# Nanobody replacements at the RsfS interface

A leucine sitting beside a proline in a loop is the landmark of this site on the ribosomal silencing factor RsfS from Actinomycetota. Around it lie other hydrophobic side chains and several acidic ones.

Target sequence: MPASTKSRHLAQLAAEAALDKLATDVTLIDVSSRFPLADMFVIASAANHRQVKAVCEGIEKALSAEGVKPLNREGQSDSHWILLDYEEIVVHVQLAEDRDYYSIERLWKDCPIEVVNG

Starting nanobody: QVQLQESGGGLVQPGGSLRLSCAASGFTLSDANMSWVRQAPEKGLEWVSTIRPRSGSTYYKDSVKGRFTVSRDNAKNTLYLQMNSLKPEDAAQYYCARLRISMIIETDLGIDLRGQGTQVTVSS

Predicted complex (target, then binder):
């Protein structure tokens, strides 16, 4: 079953917020057929750890305007990535230099994948 | 020392029931995404069920919905899987696992900790 309308809406808002903060390789993956804990992954890359934080803050602000807050966060202040777990969607923002783009797409290649352009 | 230890496996007839237990030490179960995964001979690991941190929301593989129930006892720091209406295809080594969502993006199951497992055998 494909991702719900609400999940796609939240994922699109997260992607737009990431692009507003100049994230790159912003990608939506509908994982609902394979991953039971979420409908959508939102993957984004940033140039440095300050931008990783800024992208995440922008996403949190955009989703908070819809009354949505993360269930949990993963990652470290010195880490090269931050994950925001919204239950319905999972947002993962990482340094571009660490992005294993082909491995991520290969692992989830049987799911619908959409690259979001600014 | 962070450990998970499964128990409660055994031999059961089709249609029977078993309750698996998983004792955790070195961390608090209710702070983690805790899962049951299983492996049948000559097959890879298969996700069965997850209970989410704090809220305790539960999730199940479609083939076990309505038959299996995951739960936890926070006072005993123990995870359970009640398995009813067992079928031959449920026979497997069952593992209790802690998942990290960030590892799932890079791997299929995202397991950062598991025990040694407990065997469930279903035979007529």
């Amino acid at each position: 079953m494909p991702a719900s309308t609400k999940s796609r809406h939240l994922a699109q808002l997260a992607a737009e917020a990431a692009l507003d903060k100049l994230a790159t390789d912003v990608t939506l993956i509908d994982v609902s057929s394979r991953f039971p804990l979420a409908d959508m992954f939102v993957i984004a890359s940033a140039a440095n750890h300050r931008q990783v934080k800024a992208v995440c803050e922008g996403i949190e602000k955009a989703l908070s305007a819809e009354g949505v807050k993360p269930l949990n966060r993963e990652g470290q202040s010195d880490s090269h990535w931050i994950l925001l777990d919204y239950e319905e969607i999972v947002v993962h923002v990482q340094l571009a230099e660490d992005r294993d783009y082909y491995s991520i797409e290969r692992l989830w290649k049987d799911c619908p994948i959409e690259v979001v352009n600014g | 020392q962070v450990q998970l230890q499964e128990s409660g496996g055994g031999l059961v007839q089709p249609g029977g029931s078993l309750r698996l237990s998983c004792a955790a030490s070195g961390f608090t179960l209710s702070d983690a995404n805790m899962s049951w995964v299983r492996q049948a001979p000559e097959k890879g690991l298969e996700w069965v069920s997850t209970i989410r941190p704090r809220s305790g929301s539960t999730y199940y593989k479609d083939s076990v919905k309505g038959r299996f129930t995951v739960s936890r006892d926070n006072a005993k720091n123990t995870l359970y899987l009640q398995m009813n209406s067992l079928k031959p295809e449920d026979a497997a080594q069952y593992y209790c696992a802690r998942l990290r969502i960030s590892m799932i993006i890079e791997t299929d199951l995202g397991i950062d900790l598991r025990g040694q497992g407990t065997q469930v055998t279903v035979s007529s």

All structures and rankings here are computed estimates of interface quality, and none has been checked by experiment. Numbering runs sequentially along each chain, without an antibody scheme.

In the starting model, the nanobody's Thr50, Arg52 and Tyr59 in CDR2 surround that leucine, target Leu37, while CDR3 reaches target Glu74, Leu83 and Val90. Each mutant is made from and compared with the best design so far, which I call the template. Replacements are always in the nanobody.

## p.Arg100Lys/p.Ser102Gly

The CDR3 pair p.Arg100Lys/p.Ser102Gly ranks better than the start. Arg100 only grazes target Glu74, whereas Lys100 settles against it, a reasonable place for a positive side chain. Gly102 gives up serine's side-chain hydrogen bond to target Glu74 and its contact with target Trp81, but keeps the backbone hydrogen bond to Glu74. This mutant cannot separate the two effects, and both replacements enter the template.

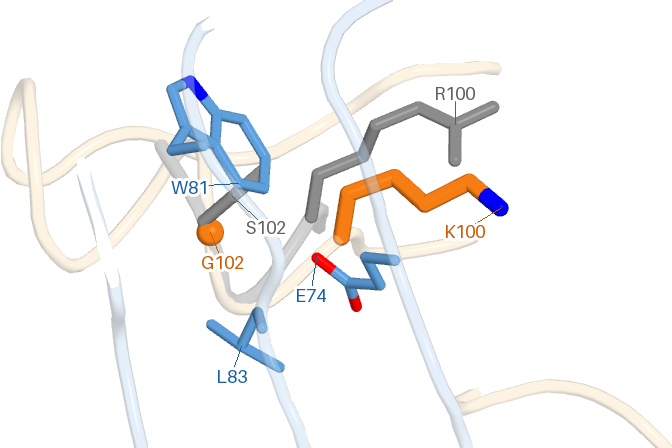
Positions 100 and 102 in p.Arg100Lys/p.Ser102Gly, with old side chains gray, new ones orange, and target Glu74, Trp81 and Leu83 blue. Only one of the repeated predictions is pictured each time, with dashes for its possible hydrogen bonds; only those that persist from model to model count as bonds in the text.

## p.Arg52Leu/p.Glu106Val

With p.Arg52Leu/p.Glu106Val, the design ranks far worse. In CDR2, Arg52 forms a salt bridge with target Asp85 and hydrogen bonds to the backbone of target Leu37 and Glu87, while Glu106 in CDR3 just brushes target Leu107. The mutant cannot be placed reliably on RsfS. Leucine lacks arginine's polar chemistry, which makes position 52 the likelier cause, though the pair does not prove it.

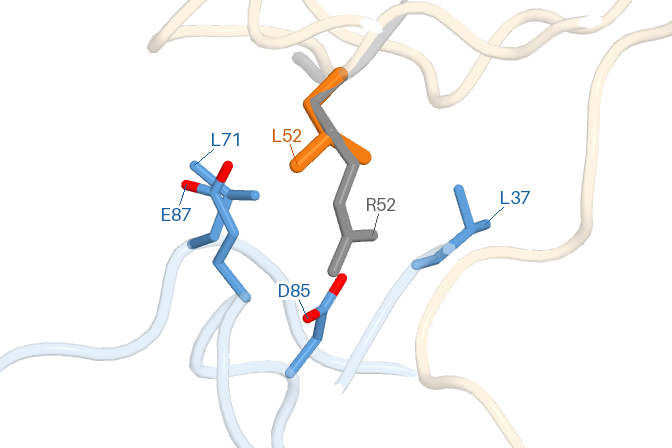
The p.Arg52Leu replacement laid onto the template's pose, near target Leu37, Leu71, Asp85 and Glu87.

## p.Arg54Leu

The CDR2 replacement p.Arg54Leu ranks worse. Arg54 makes only glancing contact with target Leu71 and Asn72, yet the leucine mutant has no dependable docking position. Such light contacts do not explain the loss. The template keeps Arg54.

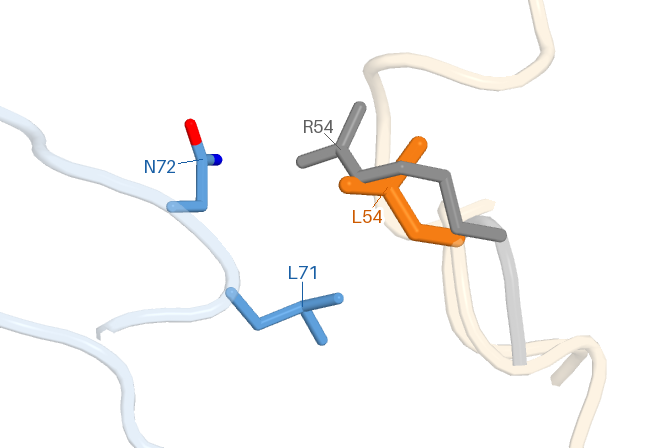
The p.Arg54Leu replacement beside target Leu71 and Asn72.

## p.Thr50Ile

Introducing p.Thr50Ile in CDR2 gives a mutant that ranks better. Thr50 rests against target Leu37, and the more hydrophobic isoleucine reaches target Pro36 as well. Nanobody Leu109 joins it on both residues, and Lys100 gains a salt bridge with target Glu74. Some CDR3 contacts disappear, including the backbone hydrogen bond from Gly102 to target Glu74. Fuller coverage of the target loop may help in this background, although much else changes too. Ile50 goes into the template.

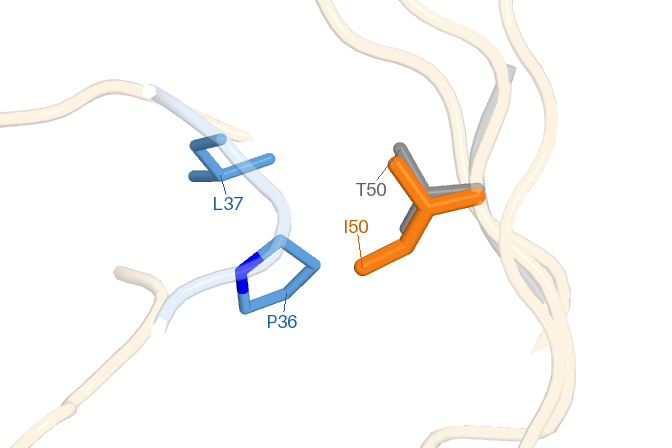
The p.Thr50Ile replacement at target Pro36 and Leu37, with the old binder laid onto the new pose.

## p.Lys100Arg

The reversion p.Lys100Arg ranks far worse. Lys100 lies against target Glu74 and forms a salt bridge with it, but arginine only skims target Glu74 and Trp81. The pose shifts: nanobody Arg52 loses its hydrogen bonds to the backbone of target Pro36 and Ala38 and pairs with target Asp85. Since both side chains at position 100 are positive, shape probably matters as well as charge. Lys100 stays, now supported by a single replacement.

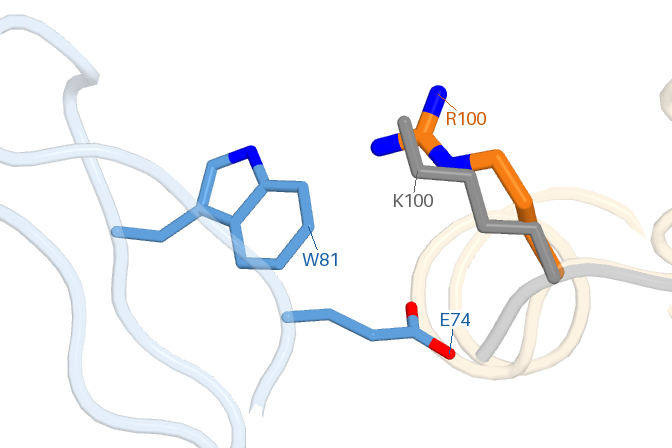
The p.Lys100Arg replacement near target Glu74 and Trp81, with the old binder laid onto the new pose.

## p.Ile105Thr

In CDR3, p.Ile105Thr ranks worse than the template. Either side chain hardly reaches target Leu107, so local contacts say little. The binder shifts, gaining hydrogen bonds to target Asp85 and Glu74, while its Arg52 loses contact with target Ala38 and a salt bridge with target Asp39. That disturbance may outweigh the gains. The replacement is not carried into the next mutant.

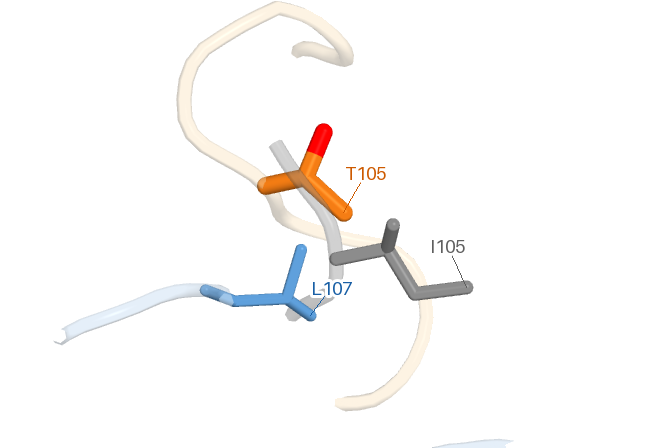
The p.Ile105Thr replacement beside target Leu107.

## p.Arg52Leu/p.Glu106His

The double mutant p.Arg52Leu/p.Glu106His ranks far worse. In this template, Arg52 donates hydrogen bonds to the backbone of target Pro36 and Ala38 and pairs with target Asp39. Glu106 has no consistent partner. No convincing complex emerges for the mutant, and suspicion again falls on the missing arginine.

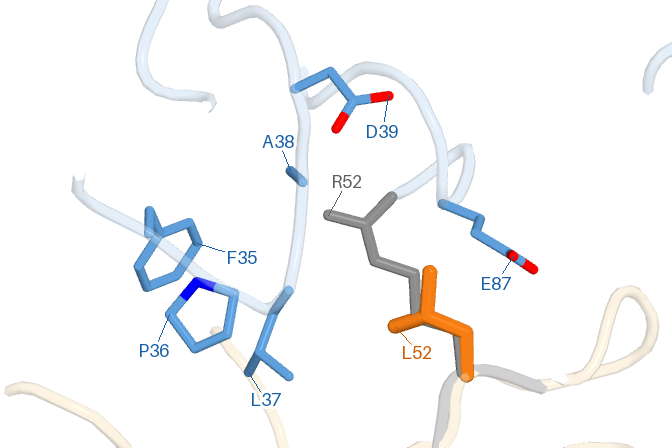
The p.Arg52Leu replacement laid onto the template's pose, by target Phe35 through Asp39 and Glu87.

## p.Arg52Val

On its own, p.Arg52Val ranks far worse. Valine is short and nonpolar, so it can neither bond to the target loop's backbone through its side chain nor balance the charge of target Asp39. The model no longer finds a reliable placement, showing that a change at position 52 is enough to do the damage.

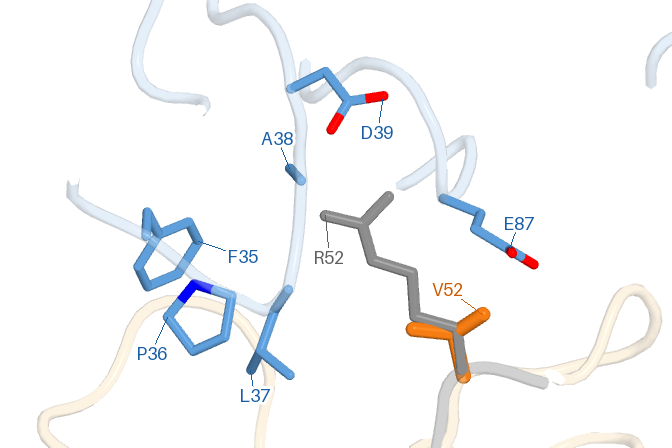
The p.Arg52Val replacement laid onto the template's pose, by target Phe35 through Asp39 and Glu87.

## p.Arg52Tyr

The aromatic replacement p.Arg52Tyr also ranks far worse, leaving the binding mode unresolved. Tyrosine offers bulk and a hydroxyl, but these apparently cannot stand in for a charged guanidinium group that engages the target backbone and Asp39 together. Arg52 remains.

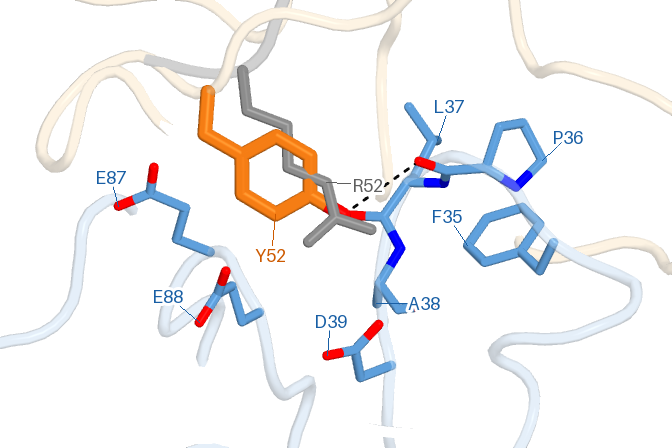
The p.Arg52Tyr replacement with target Phe35 through Asp39, Glu87 and Glu88.

## p.Arg54Tyr

The p.Arg54Tyr mutant ranks far worse. In the current template, Arg54 hydrogen bonds to the backbone of target Lys69 and Pro70, lies along target Leu71, and bonds to target Glu87 through its own backbone. With tyrosine, no trustworthy arrangement is predicted. Taken with the leucine result, this suggests a preference for a long, flexible, positive hydrogen-bond donor, and Arg54 is retained.

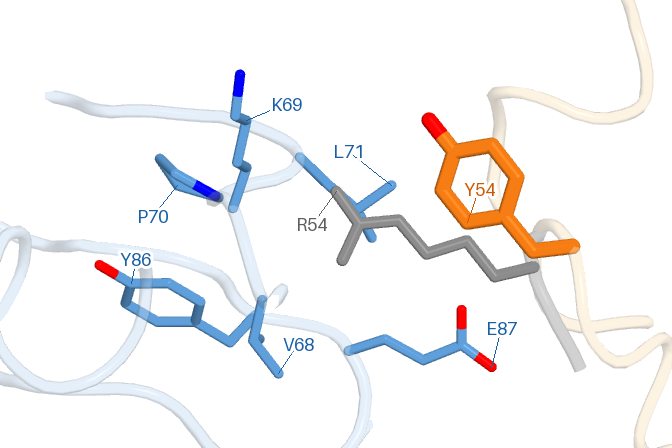
The p.Arg54Tyr replacement laid onto the template's pose, near target Lys69, Pro70, Leu71 and Glu87.

## p.Asp31Asn/p.Ile50Thr

Together, p.Asp31Asn/p.Ile50Thr rank better. Position 31 in CDR1 stays at the fringe of target Leu71, and threonine at position 50 now covers target Pro36 and Leu37 as isoleucine does. Elsewhere, nanobody Asn33 gains a hydrogen bond to target Asp85, and Ile101 gains a backbone hydrogen bond to target Glu74 and contact with target Leu83. Losses include the salt bridge from Lys100 to target Glu74.

Removing a negative charge near an acidic surface could help, but neither replacement is isolated here. Isoleucine at position 50 is evidently not required, despite its earlier advantage. The template now carries Asn31 and Thr50.

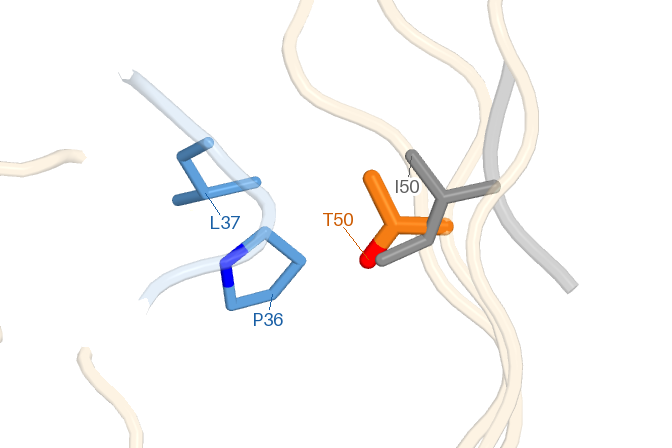
The p.Ile50Thr replacement against target Pro36 and Leu37.

## p.Arg52Gln/p.Ser55Gly

Changing CDR2 by p.Arg52Gln/p.Ser55Gly makes the design rank far worse. Glutamine can donate hydrogen bonds, but it is shorter than arginine and has no charge to offer target Asp39. Glycine removes the hydroxyl through which Ser55 bonds to target Glu87. The mutant's placement is uncertain, and either loss could contribute, so neither replacement is kept.

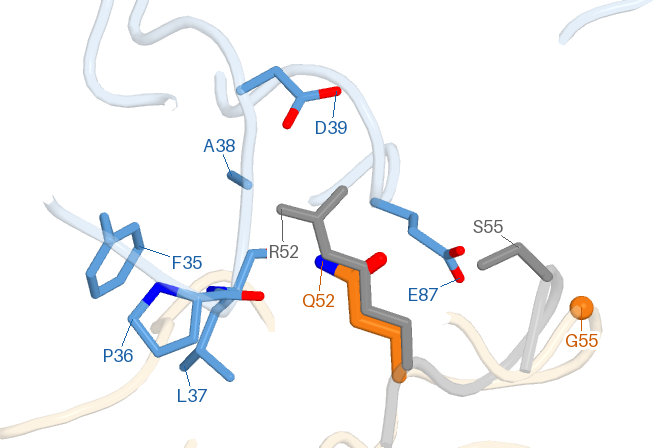
The p.Arg52Gln/p.Ser55Gly pair laid onto the template's pose, by target Phe35 through Asp39 and Glu87.

## p.Met103Arg

The ranking is essentially unchanged by p.Met103Arg. At this CDR3 position, methionine and arginine both make only marginal contact with target Glu74. A positive charge near an acidic residue does not automatically make a salt bridge. The template keeps Met103.

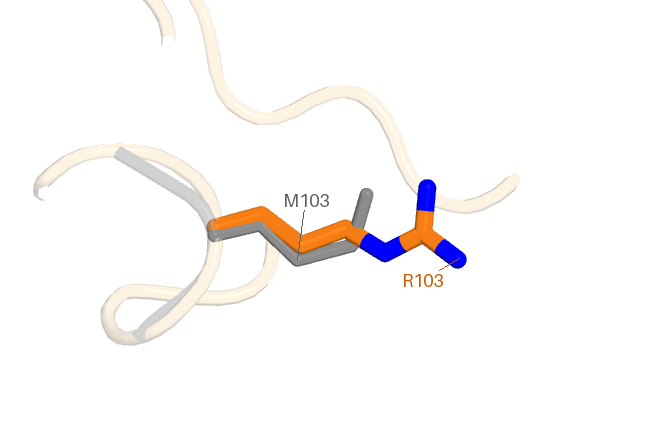
The p.Met103Arg replacement, with no target residue close enough to be drawn.

## p.Arg52Leu

As a single replacement, p.Arg52Leu ranks far worse. Leucine cannot reproduce arginine's bonds to target Pro36, Ala38 and Asp39, and the model fails to settle on a complex. In this template, therefore, leucine is harmful without any accompanying change at nanobody position 106.

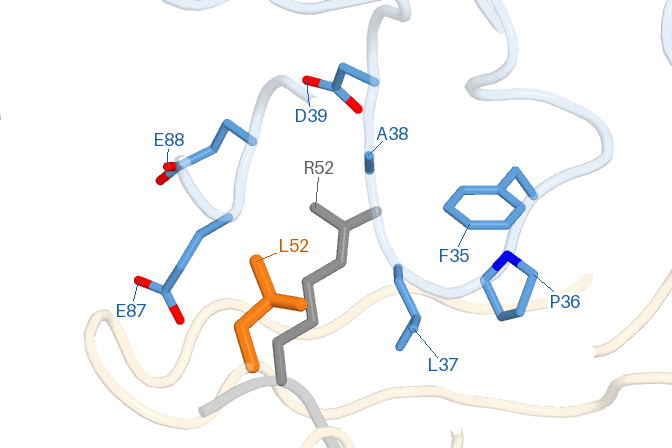
The p.Arg52Leu replacement with target Phe35 through Asp39, Glu87 and Glu88.

## p.Ile105Thr on the Asn31/Thr50 template

In this background, p.Ile105Thr ranks better. Ile105 lightly brushes target His92 and Leu107, and Thr105 brushes only Leu107. The new contact comes from next door, where nanobody Glu106 now rests against target Leu107. A smaller side chain may let CDR3 adjust, with a result that depends on the rest of the binder: the same replacement ranks worse alongside Asp31 and Ile50. Thr105 joins the template.

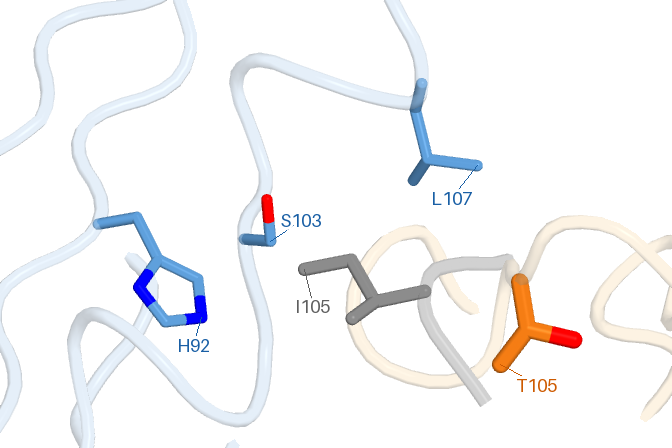
The p.Ile105Thr replacement near target His92, Ser103 and Leu107.

## p.Asn33Thr

The CDR1 mutant p.Asn33Thr ranks far worse. Both side chains touch target Leu37, but threonine loses the hydrogen bond to target Asp85, plausibly because its hydroxyl has less reach than the amide. The backbone hydrogen bonds from nanobody Ile101 and Gly102 to target Glu74 also disappear. Gains such as a restored salt bridge from Lys100 to target Glu74 apparently do not compensate, and Asn33 stays.

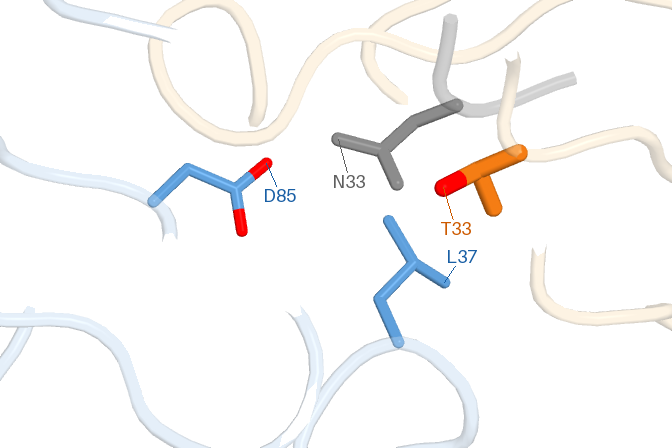
The p.Asn33Thr replacement beside target Leu37 and Asp85.

## The combination p.Asp31Asn/p.Arg100Lys/p.Ser102Gly/p.Ile105Thr

The best design overall carries these four replacements, with position 50 back at its starting threonine. It ranks far better than the start, and its interface is predicted with confidence.

Final sequence: QVQLQESGGGLVQPGGSLRLSCAASGFTLSNANMSWVRQAPEKGLEWVSTIRPRSGSTYYKDSVKGRFTVSRDNAKNTLYLQMNSLKPEDAAQYYCARLKIGMITETDLGIDLRGQGTQVTVSS

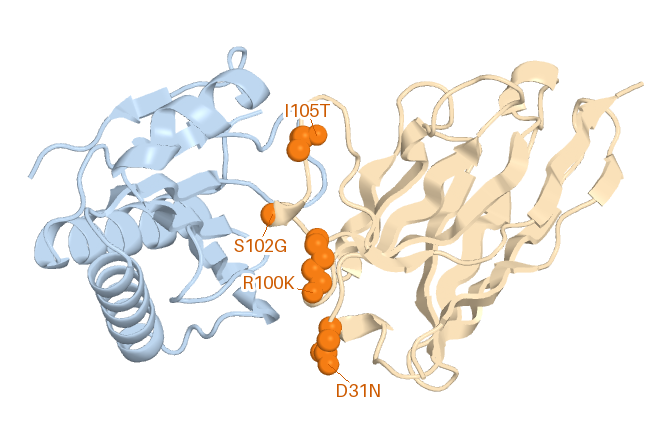
The whole final complex, with RsfS pale blue, the nanobody pale orange, and side chains that differ from the start as orange spheres.

## What RsfS wants from a binder

The predictions most consistently favor arginine at nanobody position 52, bonding to the backbone of target Pro36 and Ala38 and pairing with target Asp39. They also favor Arg54 against the backbone of target Lys69 and Pro70, the amide of Asn33 at target Asp85, and lysine over arginine at position 100 beside target Glu74.

In the final model, these polar contacts surround a hydrophobic center. Nanobody Trp47, Thr50, Tyr59 and Leu99 cover target Pro36 and Leu37, while Ile101 meets target Phe35, Leu37, Leu83 and Val90. The backbones of Ile101 and Gly102 hold target Glu74, and Ser55 bonds to target Glu87. Most of these residues are not tested individually.

For predicted binding, avoid aliphatic or aromatic side chains at nanobody positions 52 and 54, threonine at 33, and arginine at 100. Added charge at 103 brings no evident gain. The best design has neutral Asn31 with threonines at 50 and 105, but the predictions favor judging those positions together, because a replacement's value can reverse when the template changes.